The target is a DUF1904 family protein from Negativibacillus.

Target sequence: MPQIIVKGVSASRMEKLASPMIETVSCLVECPEDWVTVELCESKFFTKEGLTEPYPIIQIWWYERPQAVQDRVAKELSELFLKEGFSLIQISFHLFDKKDYYEFE

Starting antibody Fv, with each chain numbered sequentially: VH: QVQLVQSGAEVKKPGASVKVSCKAFGYTSKFQFIHWVRQAPGQGLEWVGWIIMNYGDTNYAQKFQGRVTMTRDTSISTAYMELSRLRSDDTAVYYCARRDNSPHLKEIWGQGTMVTVSS VL: DIQMTQSPSSVSASVGDRVTIACRASESVFKDLNWYQQRPGKAPQLLIYAASKLQSGVPSRFSGSGSGTDFTLTINSLQPEDFATYYCQQDMEYPKTFGGGTKLEIK

Co-folded model of the target and the binder:
């Protein structure tokens, strides 16, 4: 259920980060690991000076959790990326409204 | 092998407080939630709240907000639940429970602590 | 709060029978539904999580199904140790809420 979208990270670095990200989120949400996905989106970053170096932008789409859980997820994910050598990490949370979310098998 | 051992039964008067302990034996993961659940005699189960052992973050059911405090002492792997301004309808068995997600989900419950509130 | 309604409230059955217990949520909980067994005088024990996943060590005669608002626990070929009270619990929203229980008694 929690959907994690990552921008500004190379595929090779994402391969190292995906498993610990899934473990962190699934443990803090208390859900099965196979409910958590990490999607890597290719992206290019621009300033008014032109093409610039990318940095991690992490977007988490989920059902609302207690603020303490949300804050802890943000902190723990930021620490994973800092250890991998990133220096600027942006994380945002986006809520699913139950009436607007569907799953079909 | 993981085991949760709770403190013994308590008898309290209305208006008093009670503090129940839950000691974990065996090793645990970095993000360990201890949930507290109570069961009044002859009745079903009611979630009280949780605490994250390593960090002390808490979440309480609104019904208990302002009367319950959950704490922990990581040096002895023990979680605590304190309930204040006790009423007769707080009479229940209080359980602690822990869920480990890895490698397979496993949930362990303490034996329960009977708290009796009577005049 | 999400209300959880179980039916029946009690059922009598014999060893070897198949028993089905229903649980209904007042609003969608998707697959965030757990089943617990509680033997007399004992703490609850998790049987099924995420609607259909068995906890490690739970016998395969137990199965769960459903999503959204309607869920079922099925016990195939009842054993003597299966006579207990069964609770469903939604795990999607706070506060976490339990059904009223279904007492499974020996006929």
């Amino acid at each position: 259920m929690p959907q994690i979208i990552v921008k500004g990270v190379s595929a090779s670095r994402m391969e190292k980060l995906a498993s610990p990200m899934i473990e962190t989120v699934s443990c803090l949400v208390e859900c099965p690991e196979d409910w958590v996905t990490v999607e890597l989106c290719e992206s290019k970053f621009f300033t008014k000076e032109g093409l610039t170096e990318p940095y991690p932008i992490i977007q988490i789409w989920w059902y609302e959790r207690p603020q303490a859980v949300q804050d802890r997820v943000a902190k723990e994910l930021s620490e994973l990326f800092l250890k991998e050598g990133f220096s600027l990490i942006q994380i945002s949370f986006h809520l699913f409204d139950k009436k607007d979310y569907y799953e079909f098998e | 092998q993981v085991q949760l051992v709770q403190s013994g039964a308590e008898v309290k008067k209305p208006g008093a407080s009670v503090k129940v302990s839950c000691k974990a034996f065996g090793y645990t993961s970095k993000f360990q939630f201890i949930h507290w659940v109570r069961q009044a005699p002859g009745q079903g189960l009611e979630w009280v709240g949780w605490i994250i052992m390593n960090y002390g973050d808490t979440n309480y059911a609104q019904k208990f907000q302002g009367r319950v405090t959950m704490t922990r002492d990581t040096s002895i792997s023990t979680a605590y639940m304190e309930l204040s301004r006790l009423r007769s309808d707080d009479t229940a068995v209080y359980y602690c429970a822990r869920r480990d997600n890895s490698p397979h989900l496993k949930e362990i419950w303490g034996q329960g602590t009977m708290v009796t509130v009577s005049s | 709060d999400i209300q959880m309604t179980q039916s029946p409230s009690s059922v009598s059955a014999s060893v070897g029978d198949r028993v089905t217990i229903a649980c209904r949520a007042s609003e969608s909980v998707f697959k965030d539904l757990n089943w617990y067994q509680q033997r007399p005088g004992k703490a609850p024990q998790l049987l099924i999580y995420a609607a259909s996943k068995l906890q490690s060590g739970v016998p395969s005669r137990f199965s769960g199904s459903g999503s959204g608002t309607d869920f079922t626990l099925t016990i195939n070929s009842l054993q003597p140790e299966d006579f207990a009270t069964y609770y469903c619990q939604q795990d999607m929203e706070y506060p976490k809420t339990f059904g009223g229980g279904t007492k499974l008694e020996i006929k």

All structures and outcomes described here are computed predictions, and none has been measured experimentally.

The first variant combines heavy-chain His35Phe and Tyr55Ser with light-chain Phe30Tyr, and ranks far lower than the starting design. Originally, heavy-chain His35 hydrogen-bonds to target Glu30, while heavy-chain Tyr55 rests against target Arg72 and hydrogen-bonds to Glu76. Light-chain Phe30 lies among target Met1, Tyr63, Lys98 and Tyr101. The variant cannot be placed reliably on the target, so the loss of those hydrogen bonds is only a possible explanation. The starting design remains the running best.

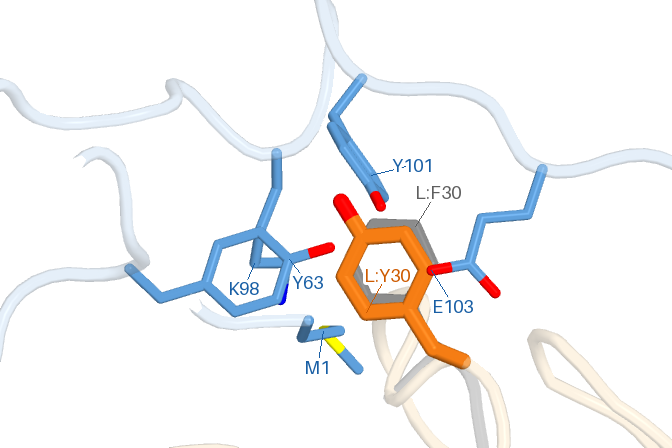
Light-chain Phe30Tyr laid onto the starting pose, with the old side chain in gray, the new one in orange and target residues, including Tyr63, Lys98 and Tyr101, in blue. Throughout, dashed lines are the polar contacts of just the one model drawn; only those that persist from model to model count as bonds in the text.

Heavy-chain Asn59Asp and Asn101Asp are together predicted to be harmless, but bring no gain and are not kept. Position 59 still touches target Pro66, whereas position 101 trades hydrogen bonds to the backbone of target Ser26 and Cys31 for contact with Cys27. Aspartate lacks the amide donor of asparagine, and its acceptance suggests that these bonds are dispensable.

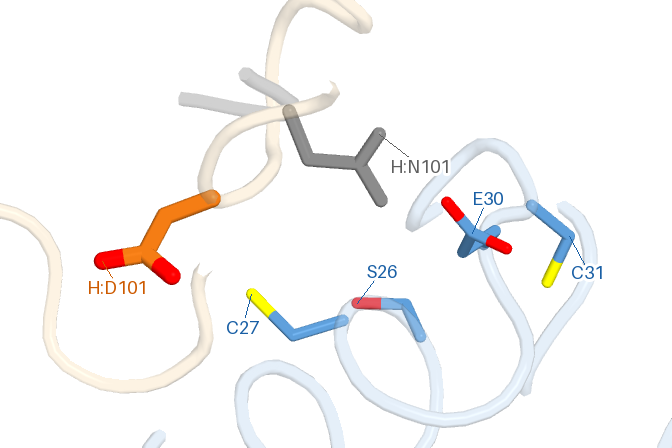
Heavy-chain Asn101Asp beside target Ser26, Cys27, Glu30 and Cys31.

With heavy-chain Tyr55Asn and light-chain Phe30Asp and Asp32Met, the modelled interface deteriorates. Heavy-chain Asn55 reaches target Arg72 but makes no hydrogen bond to Glu76. In CDR-L1, Asp30 gains a hydrogen bond to target Tyr63 while losing Lys98 and Tyr101, and Met32 adds target Met1 and Tyr63 to its contact with Trp35. The new contacts apparently fail to compensate for removing two aromatic rings.

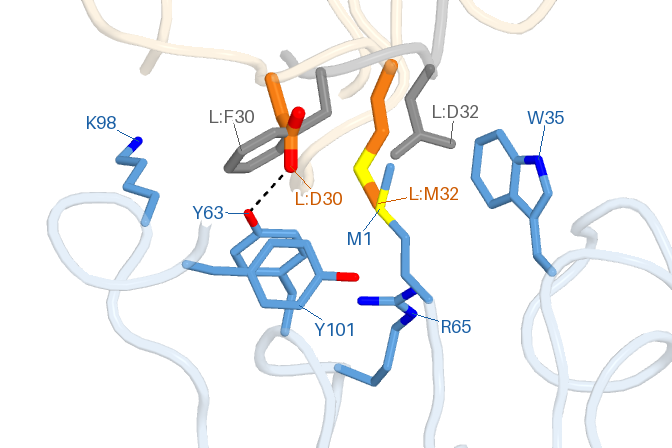
Light-chain Phe30Asp and Asp32Met near target Met1, Trp35, Tyr63, Lys98 and Tyr101.

Heavy-chain Phe33Asn and Asp57Glu, joined by light-chain Tyr49Trp, are predicted to impair binding severely. In the running best, heavy-chain Phe33 covers target Leu28 and Glu30, heavy-chain Asp57 forms a salt bridge with target Arg72, and Tyr49 of the light-chain framework meets target Pro32. A small amide may be a poor partner for the leucine, although no dependable pose is available to check this.

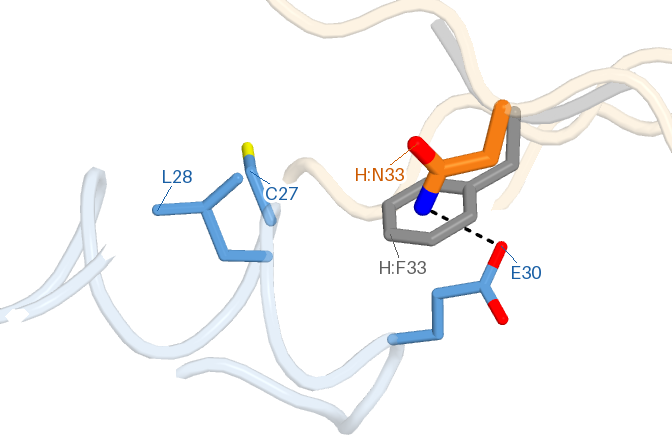
Heavy-chain Phe33Asn with target Cys27, Leu28 and Glu30.

A variant carrying heavy-chain Tyr55Asn and Arg99Gly ranks far lower. It removes the ring that meets target Arg72 and Glu76, along with a CDR-H3 arginine that only grazes target Glu30. Glycine could loosen that loop, but the variant's placement is too uncertain to reveal a cause.

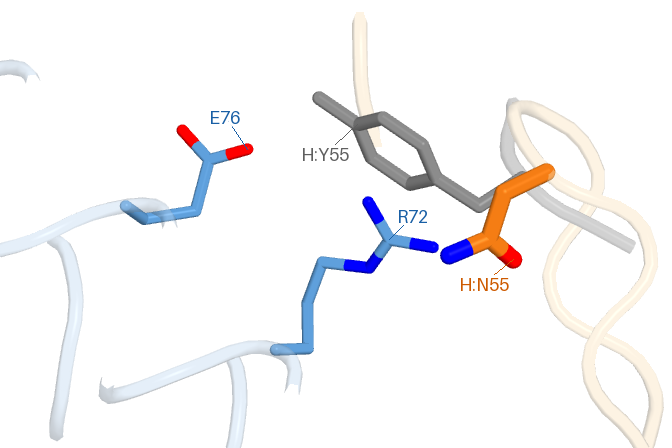
Heavy-chain Tyr55Asn laid onto the starting pose beside target Arg72 and Glu76.

Pairing heavy-chain Thr58Ile with light-chain Met92Val leaves the ranking essentially unchanged, and neither is retained. Heavy-chain position 58, previously without a steady partner, now brushes target Ala68. In CDR-L3, the shorter valine keeps target Tyr63 but gives up Lys98, suggesting that the reach of methionine is not essential.

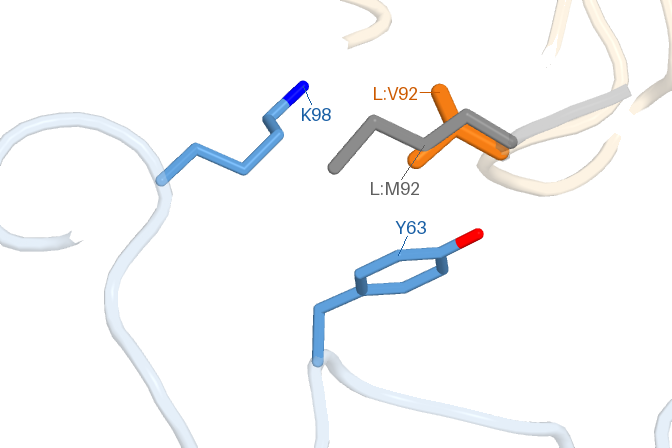
Light-chain Met92Val with target Tyr63 and Lys98.

The modelled interface deteriorates sharply under heavy-chain Lys30Arg, Phe33Arg and Tyr55Asp. No reliable pose emerges, leaving only the old contacts to reason from. Arginine could in principle preserve the salt bridge from heavy-chain position 30 to target Glu76. The other replacements, however, would put a charge beside hydrophobic target Leu28 and an acid near acidic Glu76, both plausibly unfavorable.

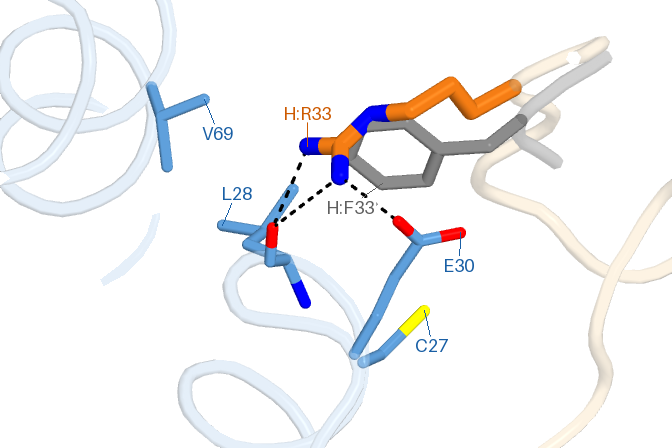
Heavy-chain Phe33Arg near target Cys27, Leu28, Glu30 and Val69.

Heavy-chain Phe33Val and Asp57Glu with light-chain Phe30Thr are predicted to be very harmful. Small branched side chains replace the rings facing target Leu28 on one side of the site and Tyr63 and Tyr101 on the other, while the acid paired with target Arg72 lengthens. Lost packing is a reasonable guess, though the new contacts cannot be established.

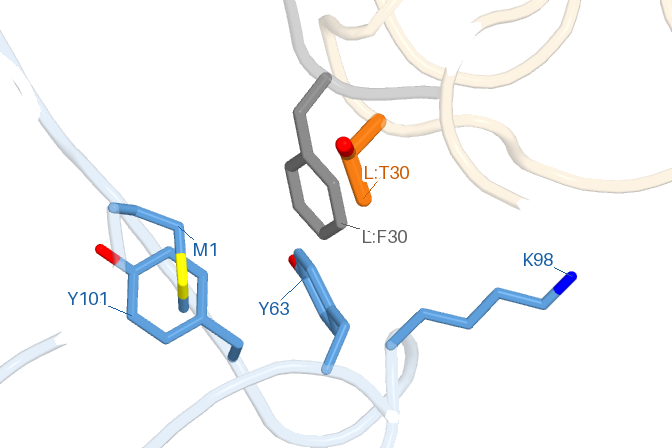
Light-chain Phe30Thr among target Met1, Tyr63, Lys98 and Tyr101.

Heavy-chain Phe31Tyr and Phe33Val, both in CDR-H1, give a variant that ranks lower. Heavy-chain Phe31 lies against target Thr24, Cys27, Leu28 and Glu76, whereas the tyrosine keeps only Glu76, to which it hydrogen-bonds. The valine retains target Glu30 but also loses Leu28. Both positions thus let go of the same helical leucine, which may account for the decline.

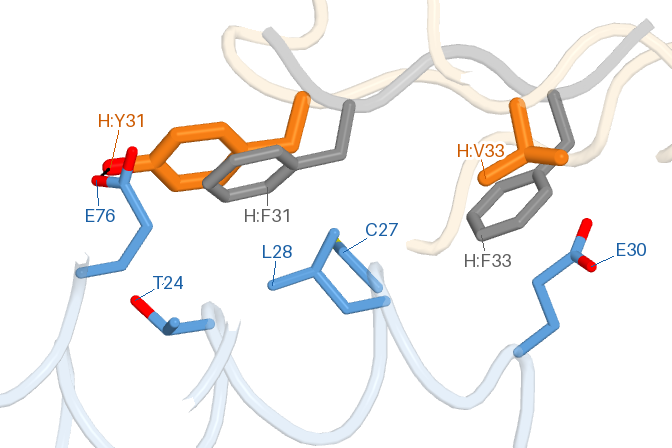
Heavy-chain Phe31Tyr and Phe33Val with target Thr24, Cys27, Leu28, Glu30 and Glu76.

Heavy-chain Phe31Tyr and Asn101Phe, together with light-chain Asp32Ala, are predicted to improve binding. With heavy-chain Phe33 present, Tyr31 hydrogen-bonds to target Glu76 while staying against Thr24, Cys27 and Leu28. Heavy-chain position 101 exchanges its hydrogen bonds for packing along target Glu30, Cys31 and Pro32, and its neighbor Ser102 gains a hydrogen bond to target Glu33. Light-chain Ala32 still touches target Trp35, and removing a negative charge may suit this acidic region. The contributions cannot be separated, and all three replacements enter the running best.

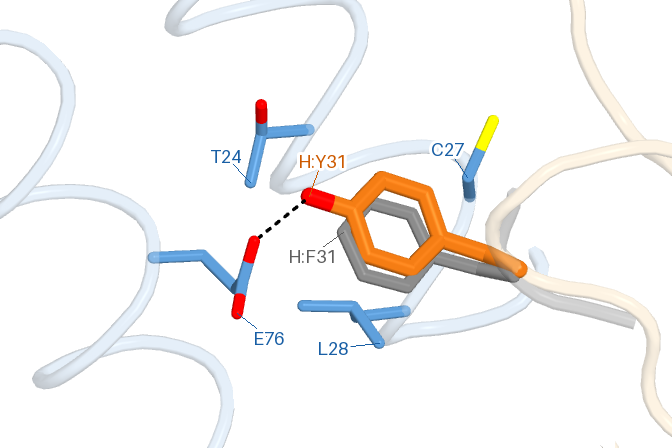
Heavy-chain Phe31Tyr beside target Thr24, Cys27, Leu28 and Glu76.

When heavy-chain Ile52Leu and Tyr55Phe are added in CDR-H2, the modelled interface improves. The isoleucine scarcely reaches target Leu28, whereas the leucine settles against Arg72. Heavy-chain Tyr55 no longer hydrogen-bonds to target Glu76 in the running best, so its hydroxyl is probably expendable, and the phenylalanine contacts both Arg72 and Glu76. Better packing around these long side chains may explain the gain, despite the loss of the heavy-chain Ser102 hydrogen bond. Both replacements are carried forward.

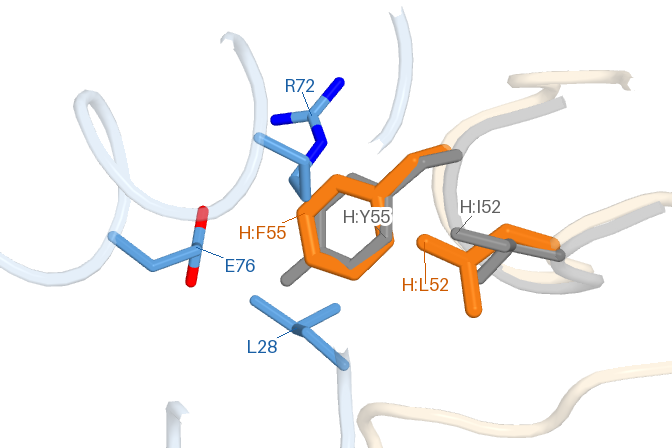
Heavy-chain Tyr55Phe and Ile52Leu with target Leu28, Arg72 and Glu76.

Heavy-chain Arg99Val with light-chain Ala32Asn ranks lower than this new running best. Heavy-chain Arg99 by now forms a salt bridge with target Glu30, while valine makes no lasting contact. Light-chain Asn32 keeps target Trp35. Elsewhere, the salt bridge from heavy-chain Lys30 to target Glu76 and some packing around target Pro32 disappear, so the cost may be spread across the interface.

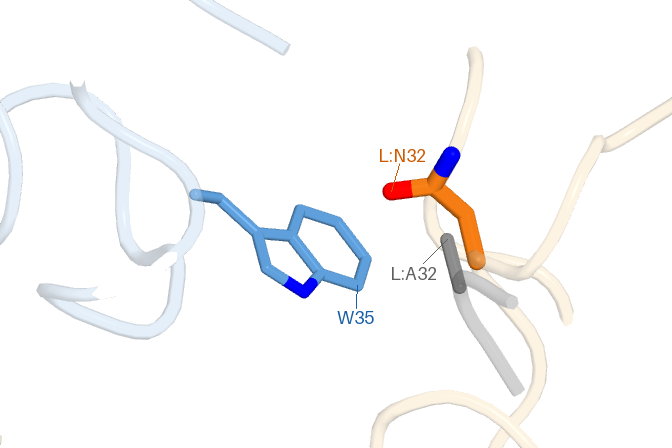
Light-chain Ala32Asn beside target Trp35.

Combining heavy-chain Leu52Gly with light-chain Phe30Leu and Tyr94Thr is predicted to impair binding greatly. The glycine hardly reaches target Arg72, and target Pro66 loses both light-chain position 94 and heavy-chain Asn59 as partners. Light-chain Leu30 keeps target Tyr101 but trades Lys98 for Met1 and Tyr63. Thinner coverage of target Pro66 and Arg72 is a likely contributor.

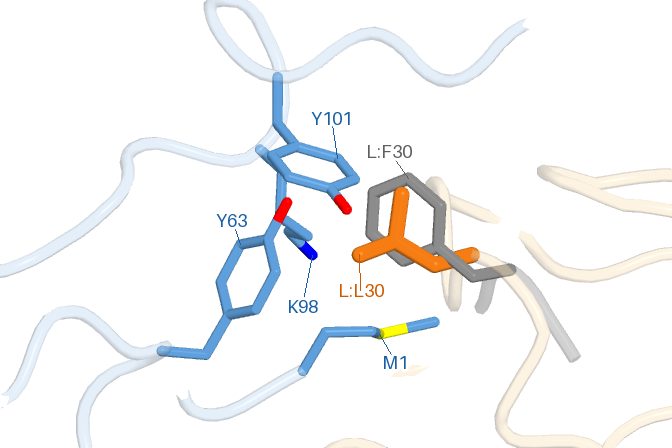
Light-chain Phe30Leu among target Met1, Tyr63, Lys98 and Tyr101.

With heavy-chain Tyr31Glu and light-chain Lys31Thr, the variant ranks far lower. The glutamate only skims target Cys27 and Leu28 and lacks the tyrosine's hydrogen bond to Glu76, which it may repel. The threonine loses the lysine's salt bridge to target Glu105 and most of its contact with Trp35. Salt bridges from heavy-chain Lys30 and Arg99 also vanish. Both replacements make the antibody more negative, probably a poor match for this acidic surface.

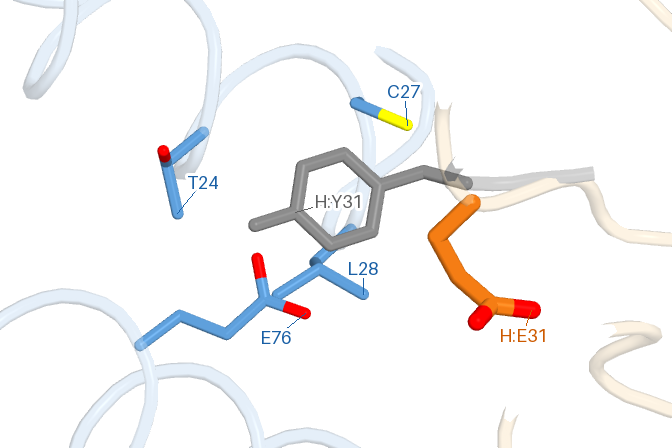
Heavy-chain Tyr31Glu with target Thr24, Cys27, Leu28 and Glu76.

Heavy-chain Tyr31Arg, accompanied by light-chain Lys53Asn and Glu93Trp, is predicted to be highly harmful. The arginine preserves the tyrosine's contacts with target Thr24, Cys27 and Leu28 and forms a salt bridge with Glu76, so the clearer losses lie in the light chain. There, Asn53 abandons target Pro32 and the salt bridge to Asp34, while Trp93 touches target Tyr63 and Lys98 without the glutamate's hydrogen bond or salt bridge. Light-chain Ser28 also loses its backbone hydrogen bond to target Lys98. Added bulk seems not to substitute for these polar pairings.

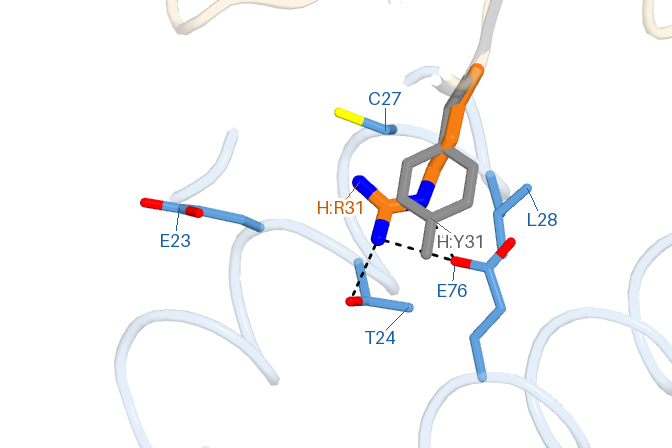
Heavy-chain Tyr31Arg near target Thr24, Cys27, Leu28 and Glu76.

The variant with light-chain Lys53Arg and Tyr94Glu ranks about level with the running best and is not adopted. Arginine maintains both the contact with target Pro32 and the salt bridge to Asp34, as expected of a side chain with the same charge. Glutamate still reaches target Pro66, suggesting that length matters more than a ring at light-chain position 94.

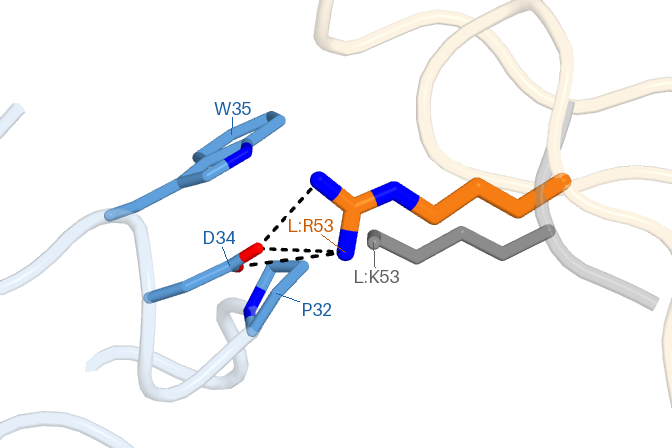
Light-chain Lys53Arg beside target Pro32, Asp34 and Trp35.

Heavy-chain Asn59Ile and Phe101Leu are jointly predicted to be neutral, and the running best stands. Isoleucine keeps target Pro66, while leucine retains target Glu30 and exchanges Cys31 and Pro32 for Cys27. As in the preceding variant, the salt bridge between heavy-chain Arg99 and target Glu30 is lost without evident cost, which argues against that bond being decisive.

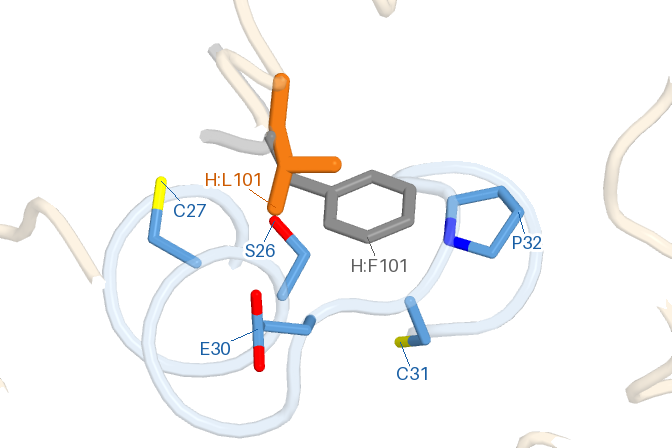
Heavy-chain Phe101Leu with target Cys27, Glu30, Cys31 and Pro32.

Heavy-chain Tyr31Phe and Phe55Tyr, which restore two starting residues, are predicted to impair binding. The ring at position 31 keeps its packing partners, but the hydrogen bond to target Glu76 passes back to position 55. Since the pair merely moves a hydroxyl between rings, its location appears to matter, although the contacts do not clearly show why. Neither reversion is kept.

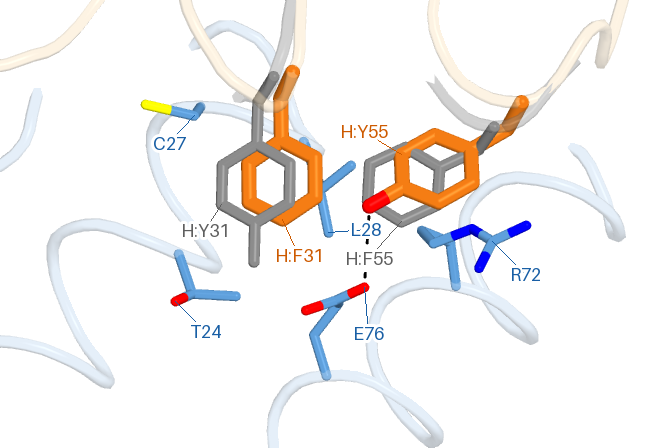
Heavy-chain Tyr31Phe and Phe55Tyr with target Thr24, Cys27, Leu28, Arg72 and Glu76.

The best design overall carries heavy-chain Phe31Tyr, Ile52Leu, Tyr55Phe and Asn101Phe with light-chain Asp32Ala, and ranks far higher than the starting design.

Final sequence: VH: QVQLVQSGAEVKKPGASVKVSCKAFGYTSKYQFIHWVRQAPGQGLEWVGWILMNFGDTNYAQKFQGRVTMTRDTSISTAYMELSRLRSDDTAVYYCARRDFSPHLKEIWGQGTMVTVSS VL: DIQMTQSPSSVSASVGDRVTIACRASESVFKALNWYQQRPGKAPQLLIYAASKLQSGVPSRFSGSGSGTDFTLTINSLQPEDFATYYCQQDMEYPKTFGGGTKLEIK

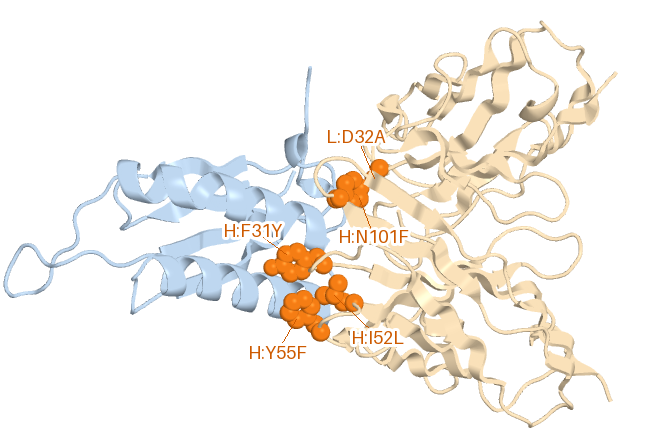
The final complex, with the target in pale blue, the antibody in pale orange and side chains that differ from the start as orange spheres.

Against this target, the predictions favor aromatic and hydrophobic packing bordered by complementary charges. In the heavy chain, they favor tyrosine at position 31, covering target Thr24, Cys27 and Leu28 while hydrogen-bonding to Glu76, and phenylalanine at position 33, over target Leu28 and Glu30. Nonpolar heavy-chain Leu52 and Phe55 suit target Arg72, and heavy-chain position 101 accepts phenylalanine or leucine. In the light chain, the preferred arrangement places Phe30 against target Lys98 and Tyr101, a small neutral residue at position 32 beside target Trp35, and a side chain at position 94 long enough to reach target Pro66.

Around this packing, positive residues at heavy-chain position 30 and light-chain positions 31 and 53 meet target Glu76, Glu105 and Asp34, respectively. Acidic heavy-chain Asp57 and light-chain Glu93 pair with target Arg72 and Lys98, and heavy-chain His35 and Arg99 engage target Glu30.

The predictions discourage shrinking the main packing residues, stripping the light-chain salt bridges or adding an acid near target Glu76. Every variant that replaces heavy-chain Phe33, heavy-chain Arg99 or light-chain Phe30 ranks lower, whereas heavy-chain positions 58 and 59 and light-chain position 92 tolerate the changes tried. Because all replacements come in combinations, these preferences for individual positions remain inferences.